Side-chain swaps in a nanobody against a tail tube protein

The target is the tail tube GTA-gp10-like protein from Alphaproteobacteria.

Target sequence: MTGFKLDERIRLPVELALTATSNDPLLLRKQEESARAIGMTGAEIDVARRGFSFDVKTSMAIALALAVCEENRQRALRTGLCARSCAEIEKMAAAFRQSGSRPTAGFT

Starting nanobody, numbered sequentially like the target: QVQLQESGGGLVQPGGSLRLSCAASGFDIELFNMSWVRQAPGEGREWVSGIYPDDGDTDYADSVKGRFTIARDNVKNTLYLLMDSLKSDDTAVYYCAKHPVFLDEFSLEYIDSWGQGTQVTVSS

In silico complex, binder last:
Amino acid sequence: MTGFKLDERIRLPVELALTATSNDPLLLRKQEESARAIGMTGAEIDVARRGFSFDVKTSMAIALALAVCEENRQRALRTGLCARSCAEIEKMAAAFRQSGSRPTAGFT
Amino acid sequence: QVQLQESGGGLVQPGGSLRLSCAASGFDIELFNMSWVRQAPGEGREWVSGIYPDDGDTDYADSVKGRFTIARDNVKNTLYLLMDSLKSDDTAVYYCAKHPVFLDEFSLEYIDSWGQGTQVTVSS
Repeated sequence: MTGFKLDERIRLPVELALTATSNDPLLLRKQEESARAIGMTGAEIDVARRGFSFDVKTSMAIALALAVCEENRQRALRTGLCARSCAEIEKMAAAFRQSGSRPTAGFT
Repeated sequence: QVQLQESGGGLVQPGGSLRLSCAASGFDIELFNMSWVRQAPGEGREWVSGIYPDDGDTDYADSVKGRFTIARDNVKNTLYLLMDSLKSDDTAVYYCAKHPVFLDEFSLEYIDSWGQGTQVTVSS
């Protein structure tokens, strides 16, 4: 069994799209720092948070994460994403759907 | 609704062993960074051990390395801490902690849920 690692130039835009409505300033700052470290422009970060990318493969990855279904999986595969990449994107979406709130006094 | 319930604590002599359990509900434990954290009387919280999602890589505080083992049963949705060679310094309330998605750390600052804790007392 070998480990698989999703390309950061796909993973980070997907994360940005999934968490676009988050108000956690620590997460937002760390995401912007990580994105710039891999060379994403401010415009690329902004469009990822809006649910798309200037790169079609990345846009289909985001679309799959935002609406996990067979149609979107097939669209992602047609851009050259492999099945393991699609599975990892779907796991990110599942984890996000199951996320709790950030630690705050209001959850008590 | 995210809930974590720790159990398995008790009184044990130095050199003894205990197994702590943390039953999780409302989320799939395999998808998140999970930790054990402890708090001794009059002390701050101390991170003990963590397990990463999926592959289940583990990490340990130096104070427990070699003596404690973190494990996860994804079918039962339960986190474990196997404690061997217990010392009086291990006396504490032990908490199971869920970390937020996409923050790839076991920081005490990044805990979004924990349980009520289970008391471990090591005394001669």

All structures and binding effects described here are computed predictions, not measurements.

The first design is D54S/L103I. Binder D54, in CDR2, forms a salt bridge with target K91 but lies near the like-charged E88, and L103, in CDR3, rests against target L27. In the model, the pair seems to help binding, and it becomes the parent, the design on which further swaps are made. S54 hydrogen-bonds to E88, while I103 still meets L27. Relief of charge repulsion is a plausible reason, although the swaps are not tested separately.

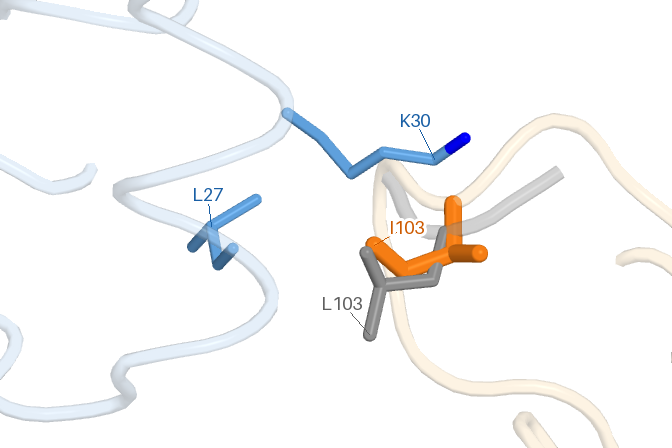
L103I beside target L27 and K30, with the old side chain in gray, the new one in orange and target residues in blue. In every panel, a dashed line is a polar contact in that particular model; the description keeps to bonds found in a majority of the models.

S54A/F102L alters that serine and CDR3 residue F102, which nestles among target E15, L18, T19, M92 and F96. As modeled, it appears to impair binding severely, and the parent stays. The variant cannot be placed reliably on the target, so its contacts are unknown. Losing the hydroxyl, the aromatic ring or both could be responsible.

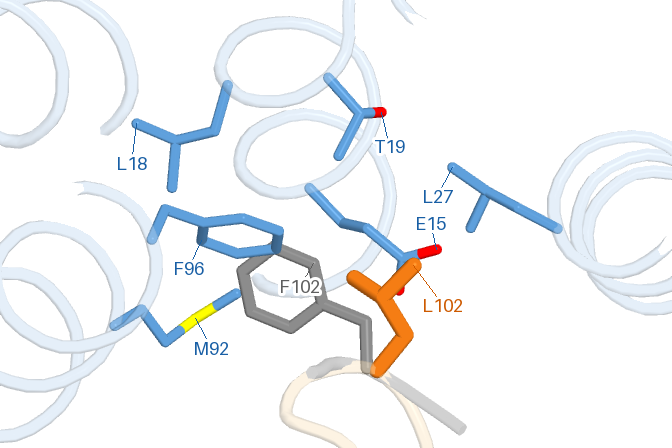
F102L with target E15, L18, T19, L27, M92 and F96.

D55A/F102L combines the same leucine with a swap at binder D55, which only grazes target G3 and F4. The prediction is that this variant will lose much of its affinity, and it is dropped. Again no dependable complex emerges. Since both designs share F102L, the likeliest explanation is that leucine cannot fill the largely hydrophobic site occupied by the ring.

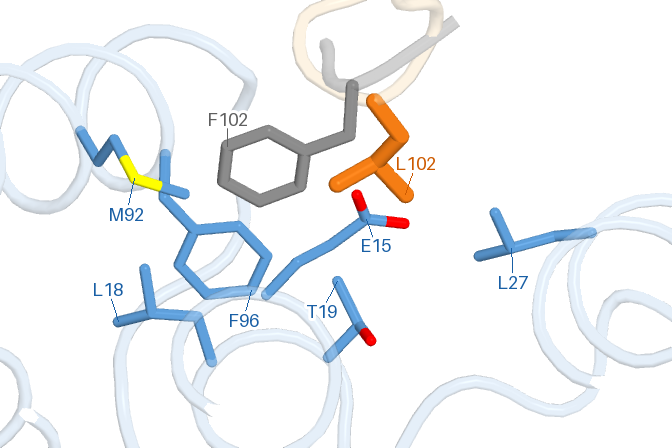
F102L amid target E15, L18, T19, L27, M92 and F96.

N33T changes a CDR1 residue that has no persistent contact with the target. Under this swap, predicted affinity moves upward, and T33 joins the parent. The threonine makes no lasting contact either, so the contacts do not explain the gain. An effect on the shape of the neighboring loops is possible.

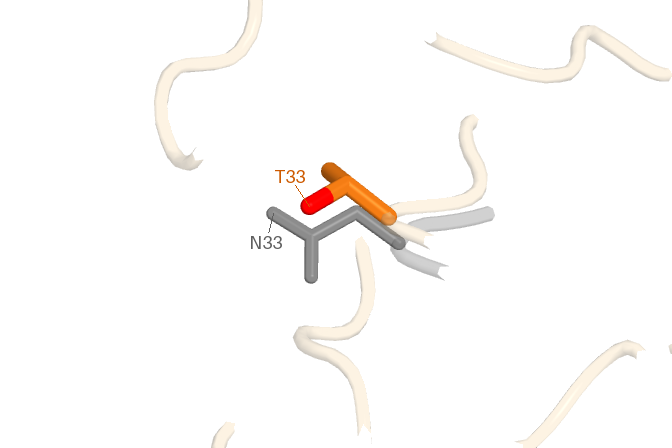
N33T, with no target residue near enough to be drawn.

D104Y/E105D lies in CDR3, where D104 brushes target K30 and E105 has no regular partner on the target. For the modeled complex, this is an affinity-enhancing change, and both swaps are carried forward. Y104 lies against target R11, and D105 forms a salt bridge with K30. Aromatic rings pair well with the flat, charged end of arginine, so either new contact could contribute.

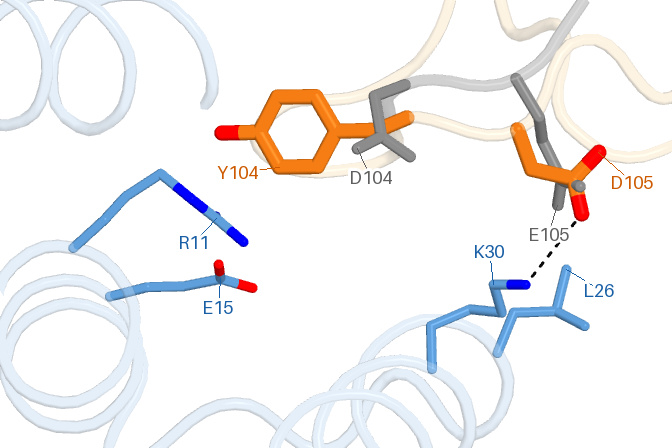
D104Y/E105D with target R11, E15, L26 and K30.

D55I replaces a CDR2 aspartate that, in the current parent, touches target G3. The swap seems binding-neutral in the prediction and is not kept. I55 reaches target F4 as well as G3, and binder S54 gains a hydrogen bond to target K91. These additions bring no net benefit, suggesting that position 55 is tolerant but contributes little.

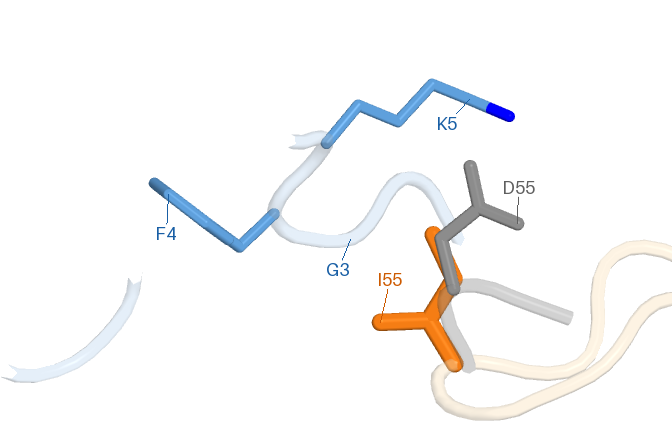
D55I with target G3, F4 and K5.

D105E restores the original glutamate where the binder's aspartate pairs with target K30. The modeled swap appears to leave binding unaffected, and the parent retains D105. E105 makes the same salt bridge, so either acid seems to serve. Because this design keeps Y104, it also points to D104Y as the source of the earlier gain.

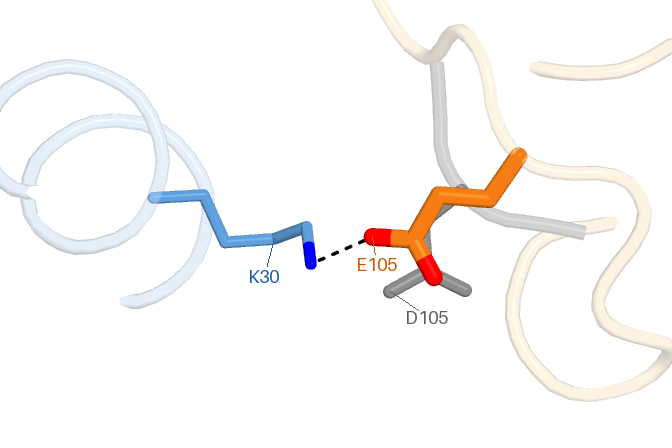
D105E with target K30.

L31D/V101I changes residues that share a helical patch of the target: L31, in CDR1, contacts target K91, A94 and A95, and V101, in CDR3, contacts A95 and S99. This variant is expected to lose a great deal of affinity and is set aside. D31 retains only A95, while I101 adds target F96. The binder shifts, its D28 losing hydrogen bonding to target Q98 and its F32 trading target A95 for S99. New contacts, including a hydrogen bond from Y104 to target E15, do not compensate. A charge on a nonpolar patch, extra bulk at position 101 or both may displace CDR1.

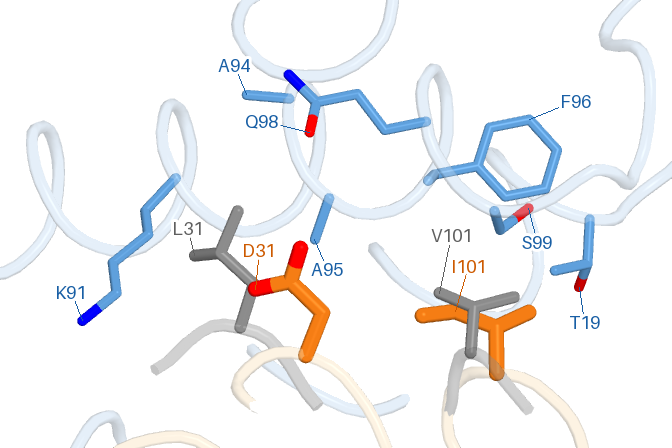
L31D/V101I with target T19, K91, A94, A95, F96, Q98 and S99.

S54K puts lysine in place of the binder serine that hydrogen-bonds to target E88. Under this swap, computed affinity moves downward, and S54 stays. K54 does form a salt bridge with E88, and some contacts appear elsewhere, but binder L31 loses touch with target K91. With opposite charges at E88 and K91 so close together, a small neutral side chain may fit better than either aspartate or lysine.

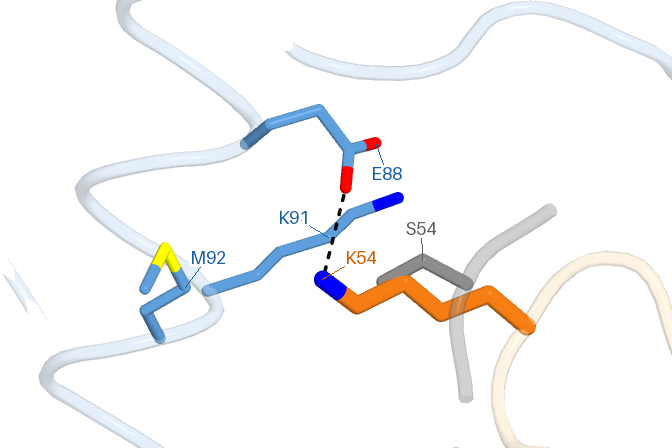
S54K with target E88, K91 and M92.

Y104R/D105E revisits the binder tyrosine lying against target R11 and the aspartate paired with target K30. The pair seems neutral for predicted binding, leaving the parent unchanged. R104 only skims R11, while E105 keeps the salt bridge and also lies along K30. As D105E alone is neutral, the ring at position 104 appears dispensable, and the earlier gain may owe more to removing aspartate.

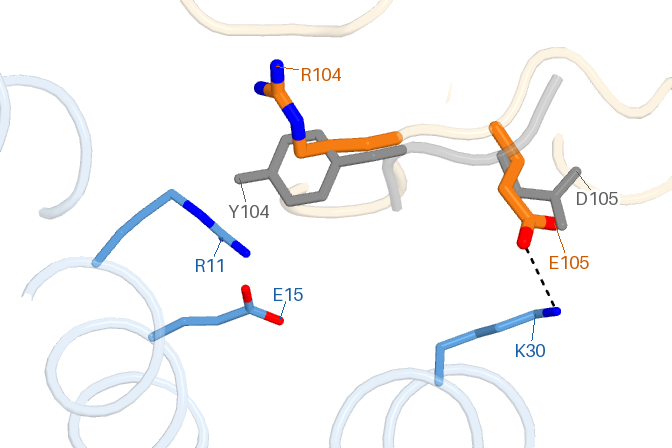
Y104R/D105E with target R11, E15 and K30.

L31E places an acid where the binder's leucine covers target K91, A94 and A95. As modeled, it appears to impair binding greatly, and it is rejected. E31 holds on to A95 alone, and added contacts from binder V101 to target F96 and from Y104 to target E15 do not offset this. The single swap suggests that the patch needs a hydrophobic partner, since alanine side chains offer a carboxylate nothing in return for its lost water.

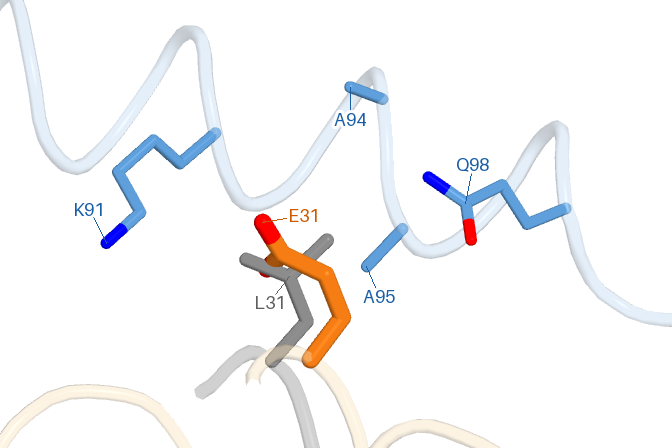
L31E with target K91, A94, A95 and Q98.

I103M/Y104I alters binder I103, now only in glancing contact with target L27 and K30, and Y104, which leans on target R11. The variant is predicted to lose affinity and is not adopted. M103 settles against target L26, L27 and K30, whereas I104 scarcely reaches R11. Arginine loosens the R11 contact without penalty, so that loss alone is an unlikely cause. A branched residue at 104 or a flexible one at 103 may suit the loop poorly.

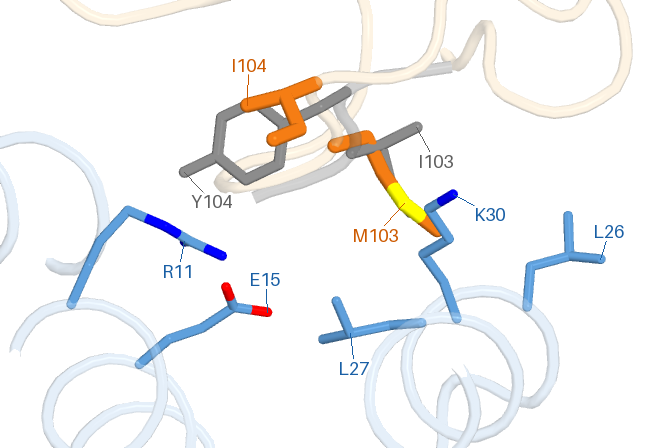
I103M/Y104I with target R11, E15, L26, L27 and K30.

S54K/Y104D replaces the serine bonded to target E88 and the tyrosine beside target R11. In the computed complex, this is a strongly affinity-reducing change, and the parent stands. K54 pairs with E88 but sits near the positive target K91, which loses its salt bridge to binder E30. D104 finds no stable partner. The drop is larger than with S54K alone, supporting the idea that aspartate is unfavorable at 104, perhaps because target E15 is nearby.

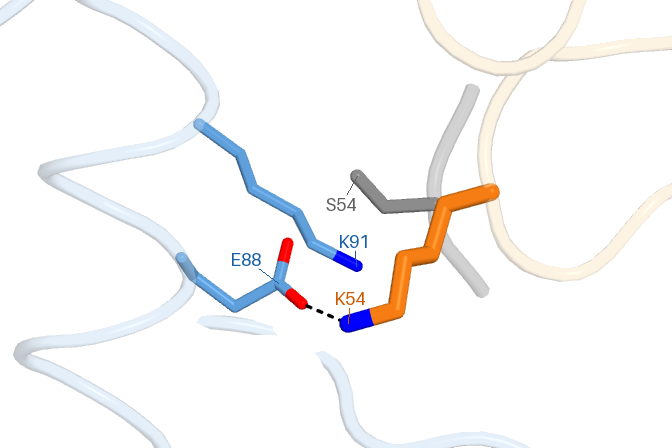
S54K with target E88 and K91.

S54K/F102R again swaps the serine facing target E88, along with the phenylalanine seated among target E15, L18, T19, M92 and F96. Under these swaps, predicted affinity falls steeply, and neither is kept. No trustworthy binding geometry is obtained. Arginine would probably be costly to bury in the mostly nonpolar site, adding to the penalty already seen for K54.

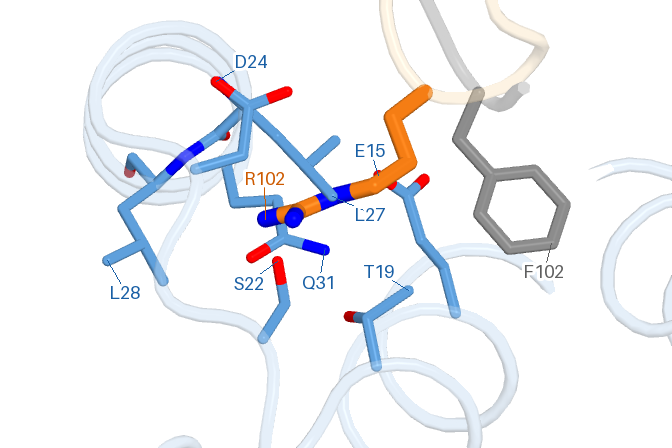
F102R, laid onto the parent's pose, with target E15, T19, S22, D24, L27, L28 and Q31.

D28H/L31D lies in CDR1, where D28 makes backbone and side-chain hydrogen bonds with target Q98, and L31 covers target K91, A94 and A95. The pair seems to hurt modeled binding badly and is discarded. H28 keeps only the backbone bond. D31 touches A95 and hydrogen-bonds to Q98, and the salt bridge from binder E30 to K91 disappears. The result fits the other designs with an acid at 31, although the histidine's share is unknown.

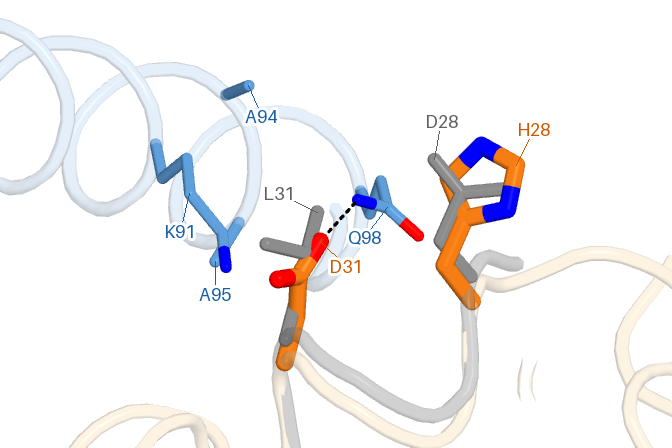
D28H/L31D with target K91, A94, A95 and Q98.

F32I removes a CDR1 ring that rests on target A95 and Q98. For the predicted complex, this is an affinity-reducing change, so F32 remains. I32 makes no sustained contact, probably because it lacks the ring's reach. New interactions of binder Y104 with target E15 and of binder E109 with target R29 do not make up the difference.

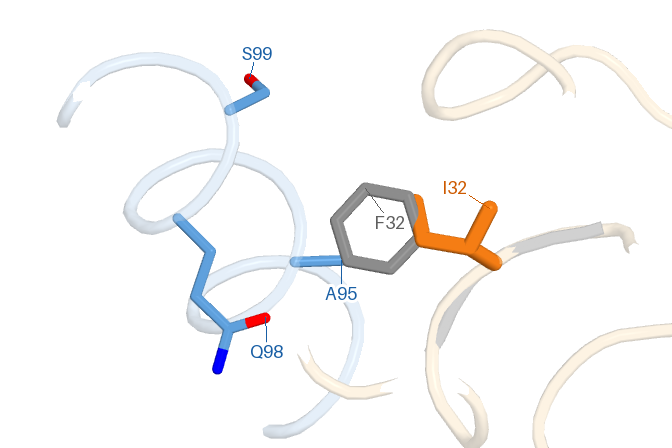
F32I with target A95, Q98 and S99.

The best design overall is N33T/D54S/L103I/D104Y/E105D. It is predicted to bind far better than the starting nanobody, and its interface is modeled with confidence.

Final sequence: QVQLQESGGGLVQPGGSLRLSCAASGFDIELFTMSWVRQAPGEGREWVSGIYPSDGDTDYADSVKGRFTIARDNVKNTLYLLMDSLKSDDTAVYYCAKHPVFIYDFSLEYIDSWGQGTQVTVSS

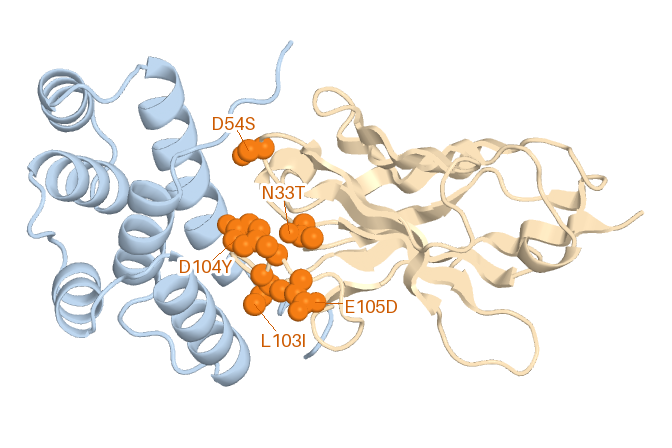
The whole final complex, with the target in pale blue, the binder in pale orange and side chains that differ from the start as orange spheres.

The predictions favor a binder that covers the nonpolar surfaces of this target's helices. That means phenylalanine at 102 against target L18, M92, F96 and their neighbors, a hydrophobic residue such as leucine at 31 over target A94 and A95, and an aromatic ring at 32 against A95 and Q98. Around this core, the best design pairs binder D28, E30 and D105 with target Q98, K91 and K30, respectively, and glutamate serves equally at 105. A small neutral polar residue appears best at 54, beside target E88. Threonine is preferred to asparagine at 33, tyrosine or arginine is accepted at 104, and position 55 tolerates isoleucine.

The predictions disfavor acids at 31, aspartate at 104, lysine at 54 and isoleucine at 32, and every design that replaces F102 fares very poorly. They also caution against judging a swap by the contacts it adds, since a new salt bridge or extra packing often accompanies unchanged or weaker predicted binding.